Redesigning a minibinder against Cmr5

The binder covered a mostly helical surface of Cmr5, a CRISPR type III-B/RAMP module-associated protein from Cyanophyceae. Stretches near both ends of the target sequence formed this patch, with aromatic and small nonpolar side chains among polar and charged ones. The starting design, a 78-residue minibinder, met it with its second and third helices.

Target sequence: MSLDLGDPRAITQPVYEALNGLRSAYNVARDKGQIKAEDYQKRLREQKSQTQELYTFLATWGLMRLRAEEMSRNDWEKPPAEIPLFQRAKKNQEGKREAISCFFECLEKVAKVNNLASEKGIETLNQLKSEDYIGLTGIALAVAKEFSFWADAIYPDIKGGESE

Starting binder: SEEELERLIKELKDLKAEAKTSDDVEGLLKRAIKVYIKAFKVAKKSKDDEQKAAPLLKLLMRVVFEAEETEEALEAAS

Computed backbone of the complex, before any changes:
Amino acid sequence: MSLDLGDPRAITQPVYEALNGLRSAYNVARDKGQIKAEDYQKRLREQKSQTQELYTFLATWGLMRLRAEEMSRNDWEKPPAEIPLFQRAKKNQEGKREAISCFFECLEKVAKVNNLASEKGIETLNQLKSEDYIGLTGIALAVAKEFSFWADAIYPDIKGGESE
Amino acid sequence: SEEELERLIKELKDLKAEAKTSDDVEGLLKRAIKVYIKAFKVAKKSKDDEQKAAPLLKLLMRVVFEAEETEEALEAAS
């Protein structure tokens, strides 16, 4: 599926940039000695695993459950963006939260739905008309499919996923 | 080796060209990512795999863009 039929890169480019950007930030932190090698590997494995599962999760449980899943992994009193990347390691499966966060940032850009990626994301989804929610879900599945492909490309050196 | 890496890069470029006329985009992309991963592993044996990895990833992205453009054109024709 394509959102803007005039440009086939409308989904691919944001997904590539989001995942490449996330991994690059971790690579910088590693090179500066700001994260232990063990934690670096754990975070990237979690990112890859979650990214590979996005399509199946959405197809099975839907957007609302995925949004809630990301929030359930974040129990901080302040926004995650205010906590340095390497200092978020104490929460359960933070790499998976980071992958879901990237997904909603991409979906917000692609679908042009304001406040989807922010802390108000659950409210935003609750306020959508049924037709818009169904349409957004279709766009989300296309975005998730791109995430699955790019997981292998961005994390080729990270063990995660079954085959290949 | 640098010779093997150049061969794999050429293979990715050939897949990009093949994408323009492919009637099996999914199969082509599976081939492309396998070639890319192999090239990544060869490049990783060098001392600066980030500098060599970025051009490979960008080339894969261009294969994907070409394949998606072909798939969209085929869907429009049906």
């Amino acid at each position: 599926m394509s959102l803007d039929l005039g440009d086939p890169r409308a989904i691919t480019q944001p997904v590539y940039e989001a995942l490449n950007g996330l991994r690059s930030a971790y690579n910088v932190a590693r090179d500066k000695g700001q994260i232990k090698a063990e934690d670096y590997q754990k975070r990237l494995r979690e990112q890859k695993s979650q990214t590979q599962e996005l399509y199946t999760f959405l197809a099975t449980w839907g957007l609302m459950r995925l949004r809630a899943e990301e929030m359930s992994r974040n129990d901080w009193e302040k926004p995650p963006a205010e906590i340095p990347l390497f200092q978020r390691a104490k929460k359960n499966q933070e790499g998976k939260r980071e992958a879901i966060s990237c997904f909603f940032e991409c979906l917000e850009k692609v679908a042009k739905v304001n406040n989807l990626a922010s802390e108000k994301g659950i409210e935003t989804l609750n306020q959508l008309k049924s037709e818009d929610y169904i349409g957004l879900t279709g766009i989300a599945l296309a975005v998730a499919k791109e995430f699955s492909f790019w997981a292998d490309a961005i994390y080729p050196d990270i063990k995660g996923g079954e085959s290949e | 080796s640098e010779e093997e890496l150049e061969r794999l890069i050429k293979e990715l470029k050939d897949l990009k060209a093949e994408a323009k006329t492919s009637d099996d985009v999914e199969g082509l992309l599976k081939r492309a990512i396998k070639v890319y991963i192999k090239a990544f592993k060869v490049a990783k044996k060098s001392k600066d795999d980030e500098q060599k990895a970025a051009p490979l990833l960008k080339l894969l992205m261009r294969v994907v863009f070409e394949a998606e453009e072909t798939e969209e054109a085929l869907e429009a024709a049906s």

All structures and outcomes here came from computation, and none was measured in an experiment. Every edit was made in the binder, and each variant was compared with the parent, meaning the best design up to that point.

1. Tyr36His was predicted to be harmful. In the parent, Tyr36 on helix 2 hydrogen-bonded to the backbone of target Ala153 and rested against Ala153 and Pro156. The variant could not be placed reliably, perhaps because the shorter histidine could not reach that backbone.

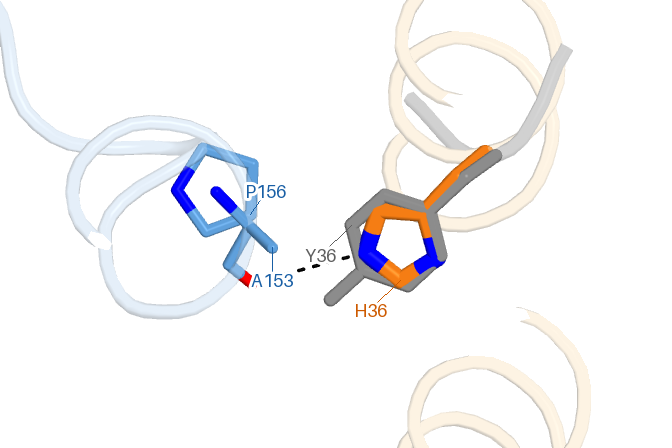
Tyr36His near target Ala153 and Pro156, with the old side chain gray, the new one orange and target residues blue. Each close-up shows one of several predicted models, with close polar atoms joined by dashes; the text follows the consensus of the predictions, so the two can differ.

2. Together, Lys34Pro, Leu57Asp, Met61Arg and Phe65Leu were predicted to be very harmful. No dependable complex emerged. Binder Leu57 and Met61 had covered target Tyr16, Trp150, Ala153 and Ile154 between them, so charges there were plausible culprits, as was a proline inside helix 2.

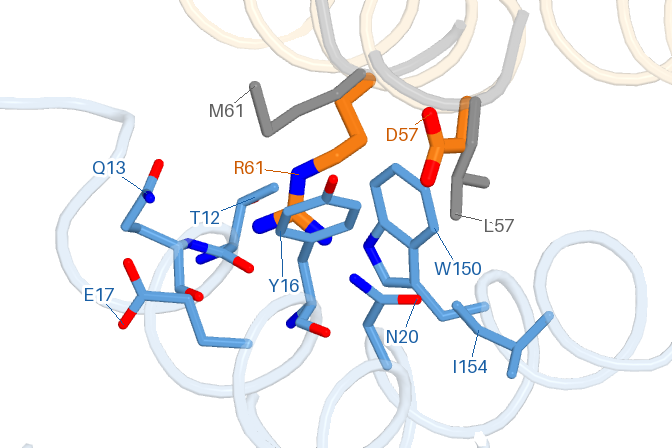
Leu57Asp and Met61Arg overlaid on the parent's pose, near target Tyr16, Trp150 and Ile154.

3. Leu57Lys alone was also predicted to be very harmful. Leucine on helix 3 had nestled against target Tyr16, Ala153 and Ile154, whereas lysine left the binding mode uncertain. Burying a charge among those nonpolar groups probably cost too much.

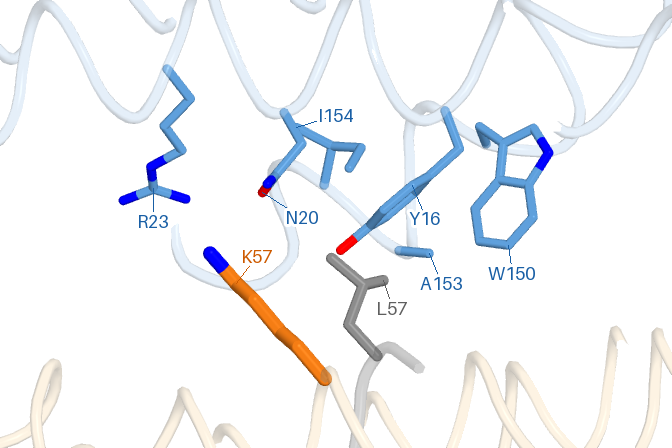
Leu57Lys beside target Tyr16, Ala153 and Ile154.

4. Met61Val was predicted to be very helpful. Both side chains met target Tyr16 and Trp150, so the contacts alone did not explain the gain. A compact, less flexible valine may have fitted those rings more neatly. This variant became the parent.

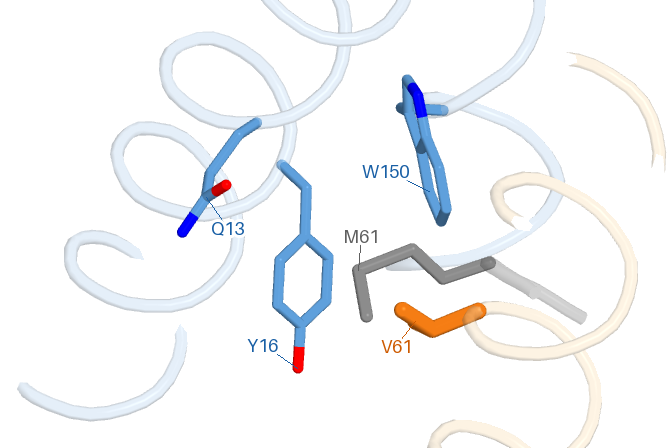
Met61Val with target Gln13, Tyr16 and Trp150.

5. The prediction for Leu57Gln was strongly harmful. Leucine's nonpolar contacts gave way to an uncertain placement. Since glutamine is neutral, polarity even without charge seemed to suit this site poorly.

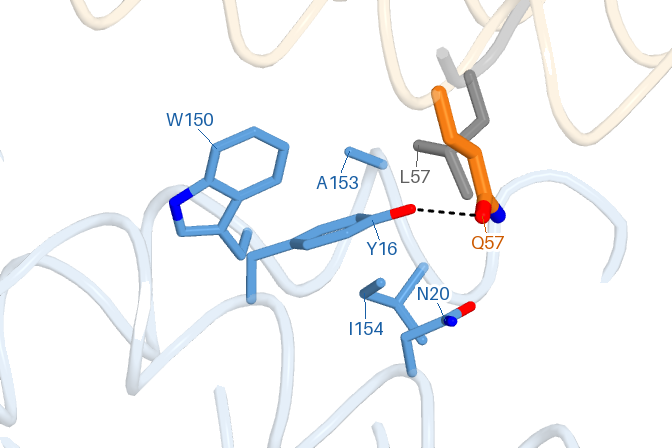
Leu57Gln among target Tyr16, Trp150, Ala153 and Ile154.

6. The combination of Tyr36Phe, Lys44Arg, Val61Ala and Glu75Ala was predicted to be very harmful, and it yielded no trustworthy complex. Binder Lys44 had only grazed target Asp157, and Glu75 had no regular partner. Suspicion therefore fell on the missing Tyr36 hydroxyl and the smaller side chain at 61.

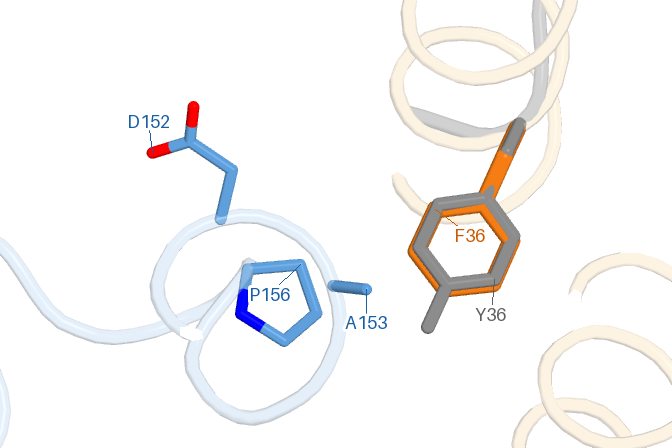
Tyr36Phe near target Asp152, Ala153 and Pro156.

7. On its own, Tyr36Phe was predicted to be very harmful. The ring still lay against target Ala153 and Pro156, but the backbone hydrogen bond was gone, and binder Leu57 lost contact with target Ile154. Because phenylalanine lacks only the hydroxyl, that bond appeared to be an important anchor.

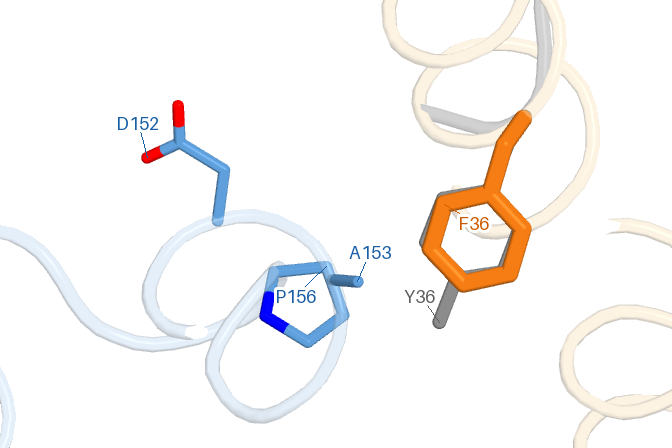
Tyr36Phe alongside target Asp152, Ala153 and Pro156.

8. Phe65Ala came out as very harmful in the prediction. Phenylalanine on helix 3 had spanned target Arg9, Thr12 and Gln13, while alanine made no lasting contact. A methyl group was probably too short to cover that stretch.

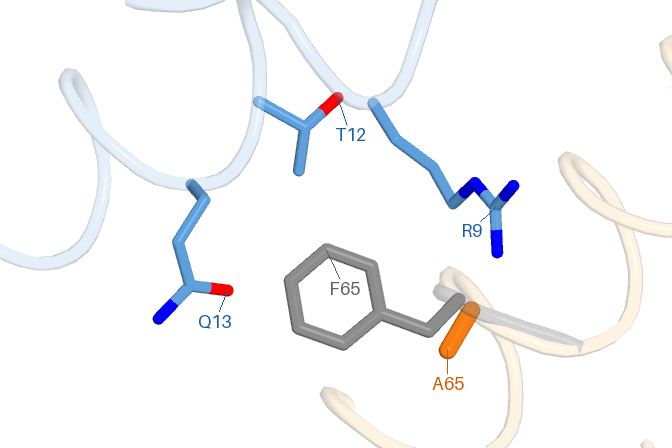
Phe65Ala opposite target Arg9, Thr12 and Gln13.

9. Ile33Pro, Tyr36Phe, Val61Met and Phe65Arg were jointly predicted to be very harmful. The variant had no reliable placement. It repeated a damaging edit at 36 and undid the gain at 61. Proline may also have distorted helix 2 where Ile33 had met target Phe149, Asp152 and Ala153.

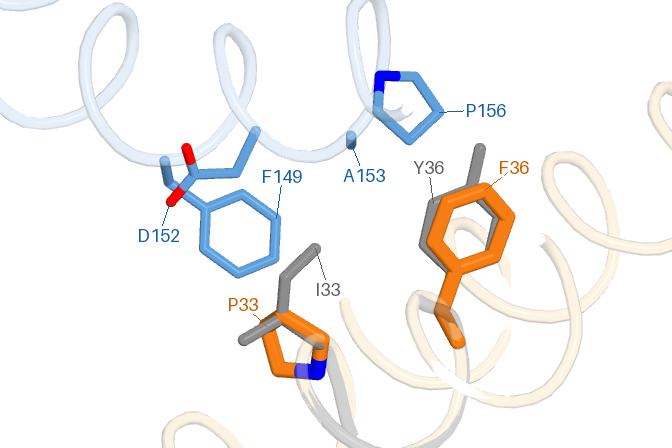
Ile33Pro and Tyr36Phe overlaid on the parent's pose, near target Phe149, Asp152, Ala153 and Pro156.

10. Glu50Lys was predicted to be very harmful. Glu50 on helix 3 had formed a salt bridge with target Arg30. Lysine found no steady partner, and binder Phe65 also lost contact with target Arg9. Exchanging an attractive charge for a repulsive one was the likely cause.

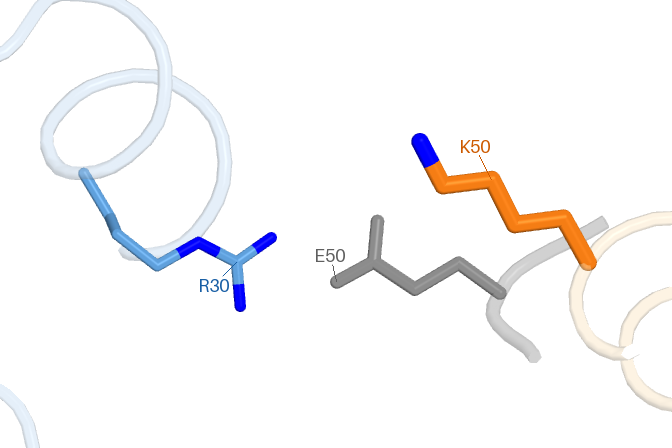
Edit Glu50Lys and target Arg30.

11. Leu29Lys was predicted to be helpful. Leucine on helix 2 had only brushed target Phe149, but lysine lay along that ring and formed a salt bridge with target Glu146. Its hydrocarbon stem and charged tip apparently suited both neighbors, outweighing the lost contacts of binder Leu57 with target Ile154 and binder Phe65 with target Arg9. The edit was carried forward.

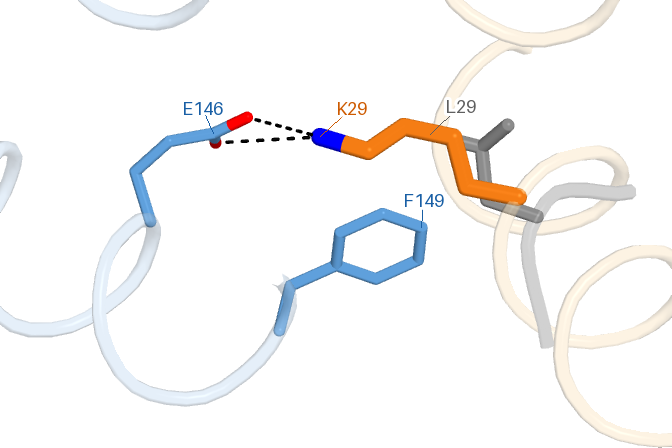
Leu29Lys with target Glu146 and Phe149.

12. A variant with Ile33Leu, Ile37Thr, Leu57Glu and Val61Ala was predicted to be very harmful. Leu33 kept the old partners, while Thr37 lost a faint contact with target Asp152. Glu57 traded target Ala153 for Tyr16, to which it hydrogen-bonded, and Ala61 left Tyr16 and hardly reached target Trp150. Thinner nonpolar coverage was a plausible reason, though no edit was isolated.

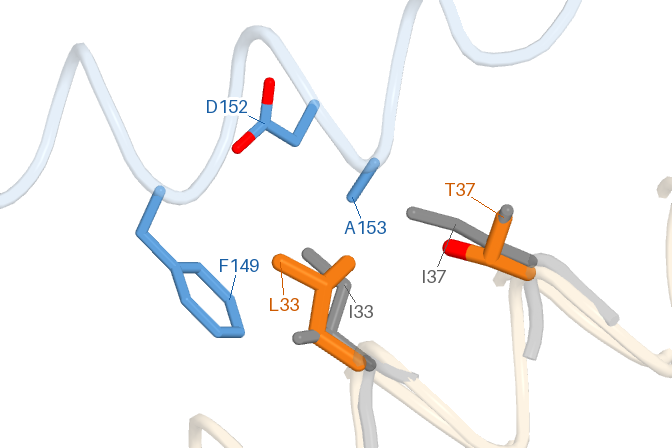
Ile33Leu and Ile37Thr near target Phe149, Asp152 and Ala153.

13. Glu72His was predicted to be harmless, with essentially no change. Glutamate on helix 3 had paired with target Arg9 but also sat near the like charge of target Asp7. Histidine gave up both and touched target Pro8, while binder Leu57 and Phe65 recovered some contacts. The gains and losses may have cancelled, and the parent was kept.

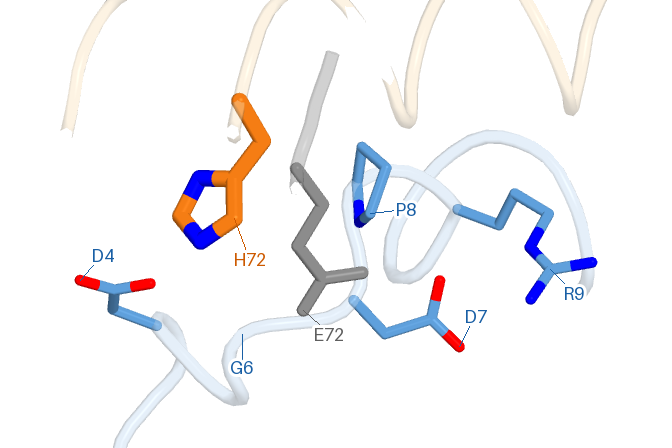
Glu72His beside target Asp7, Pro8 and Arg9.

14. Leu57Val, Val61Tyr, Val64Thr and Glu69Asp were predicted to be very harmful as a set. No credible placement was found. The parent's Val61 and Val64 had sat against target Tyr16, Phe149 and Trp150, where a bulky tyrosine or a polar threonine could have spoiled the fit.

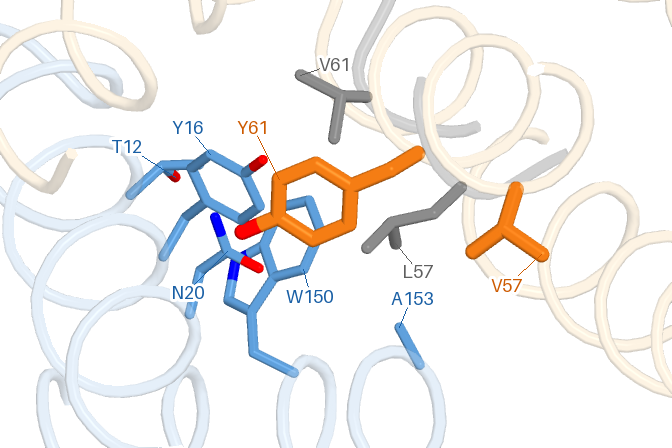
Val61Tyr and Leu57Val overlaid on the parent's pose, near target Tyr16, Trp150 and Ala153.

15. Lys34Gly, Ile37Leu, Phe65Leu and Glu72Ala together were predicted to be helpful. Binder position 34 had no steady contact before or after, and 37 remained marginal. Leu65 met target Arg9 where phenylalanine had met Thr12 and Gln13. Ala72 gave up both the salt bridge to target Arg9 and the repulsion from Asp7. Elsewhere, binder Leu57 regained target Tyr16 and binder Tyr36 lost target Pro156. No single edit could be credited, and all four entered the parent.

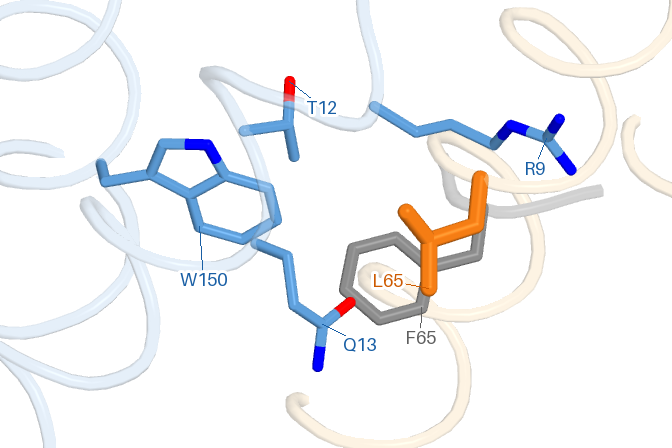
Phe65Leu with target Arg9, Thr12, Gln13 and Trp150.

16. Combining Glu26Gly, Ile33Leu, Tyr36Phe and Leu65Arg was predicted to be very harmful. Gly26 removed a like charge near target Glu146, and Leu33 kept its partners. However, Phe36 lacked the backbone hydrogen bond, Arg65 left target Arg9 and only skimmed Gln13, and the binder shifted. Tyr36Phe may have been enough, given its earlier effect alone.

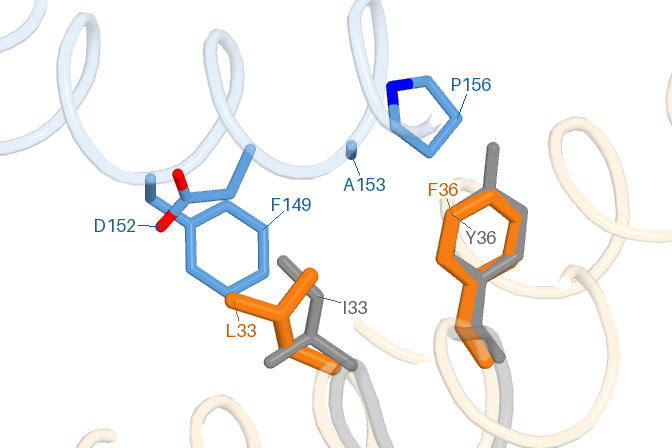
Ile33Leu and Tyr36Phe near target Phe149, Asp152, Ala153 and Pro156.

17. For Glu26Trp, Leu60Val, Glu71Phe and Glu75Ser, the predicted effect was very harmful. Trp26 reached target Lys145 and Phe149, Val60 still touched target Trp150, and positions 71 and 75 lost faint contacts. Binder Ile33 lost target Asp152 and binder Glu68 lost its packing against target Thr12, although binder Tyr36 regained target Pro156. These mixed changes did not clearly explain so large a drop.

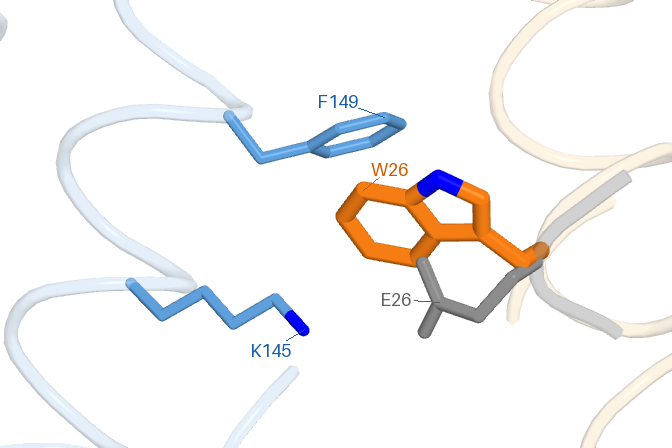
Glu26Trp next to target Lys145 and Phe149.

18. Val64Tyr was predicted to be very harmful. Like valine, tyrosine on helix 3 met target Phe149 and Trp150, and it added contact with Thr12 and a hydrogen bond to Glu146. But binder Lys29 lost both Glu146 and Phe149, and binder Glu69 lost target Arg9. The large ring probably crowded out better interactions than it supplied.

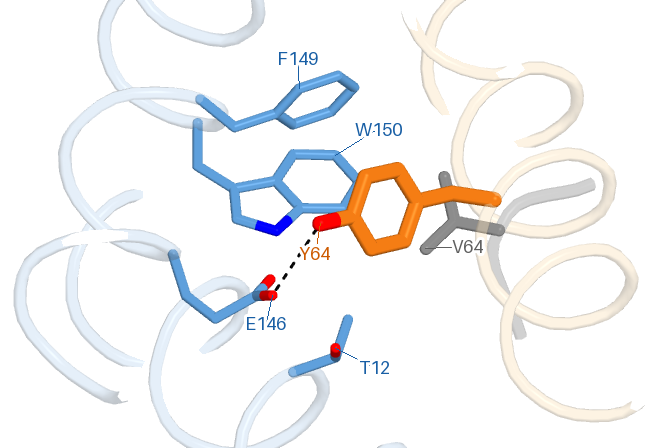
Val64Tyr among target Thr12, Glu146, Phe149 and Trp150.

The best design overall was variant 15, which carried Leu29Lys, Lys34Gly, Ile37Leu, Met61Val, Phe65Leu and Glu72Ala. It was predicted to be far better than the start, and its interface was modelled with confidence.

Final binder: SEEELERLIKELKDLKAEAKTSDDVEGLKKRAIGVYLKAFKVAKKSKDDEQKAAPLLKLLVRVVLEAEETEAALEAAS

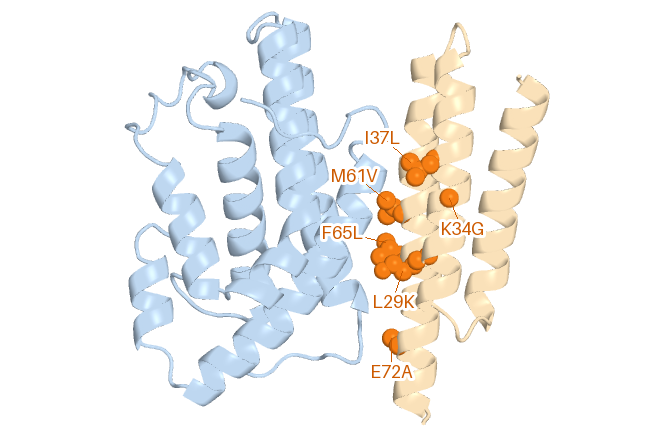
The final complex, with the target pale blue, the binder pale orange and side chains that differ from the start as orange spheres.

For this target, the predictions favored a closely fitted nonpolar center. Binder Leu57, Leu60, Val61 and Val64 covered target Tyr16, Phe149, Trp150 and Ala153, with binder Ile33 alongside. Leucine at 57 beat lysine and glutamine, and valine beat methionine at 61 and tyrosine at 64. Position 65 seemed to need a sizeable nonpolar side chain, either phenylalanine or, as tested alongside other edits, leucine.

Around that center, the predictions favored specific polar partners: tyrosine at binder position 36 for the backbone of target Ala153, lysine at 29 for target Glu146, and glutamate rather than lysine at 50, although its bridge to target Arg30 was not among the final contacts. Binder Phe40 against target Pro156 and Asp157, and binder Glu68 hydrogen-bonded to target Thr12, also featured in the final interface but were never varied. The changes to avoid, on these predictions, were removing the Tyr36 hydroxyl, putting polar groups at 57, shrinking 65 to alanine, and adding bulk at 64, even when it brought new contacts.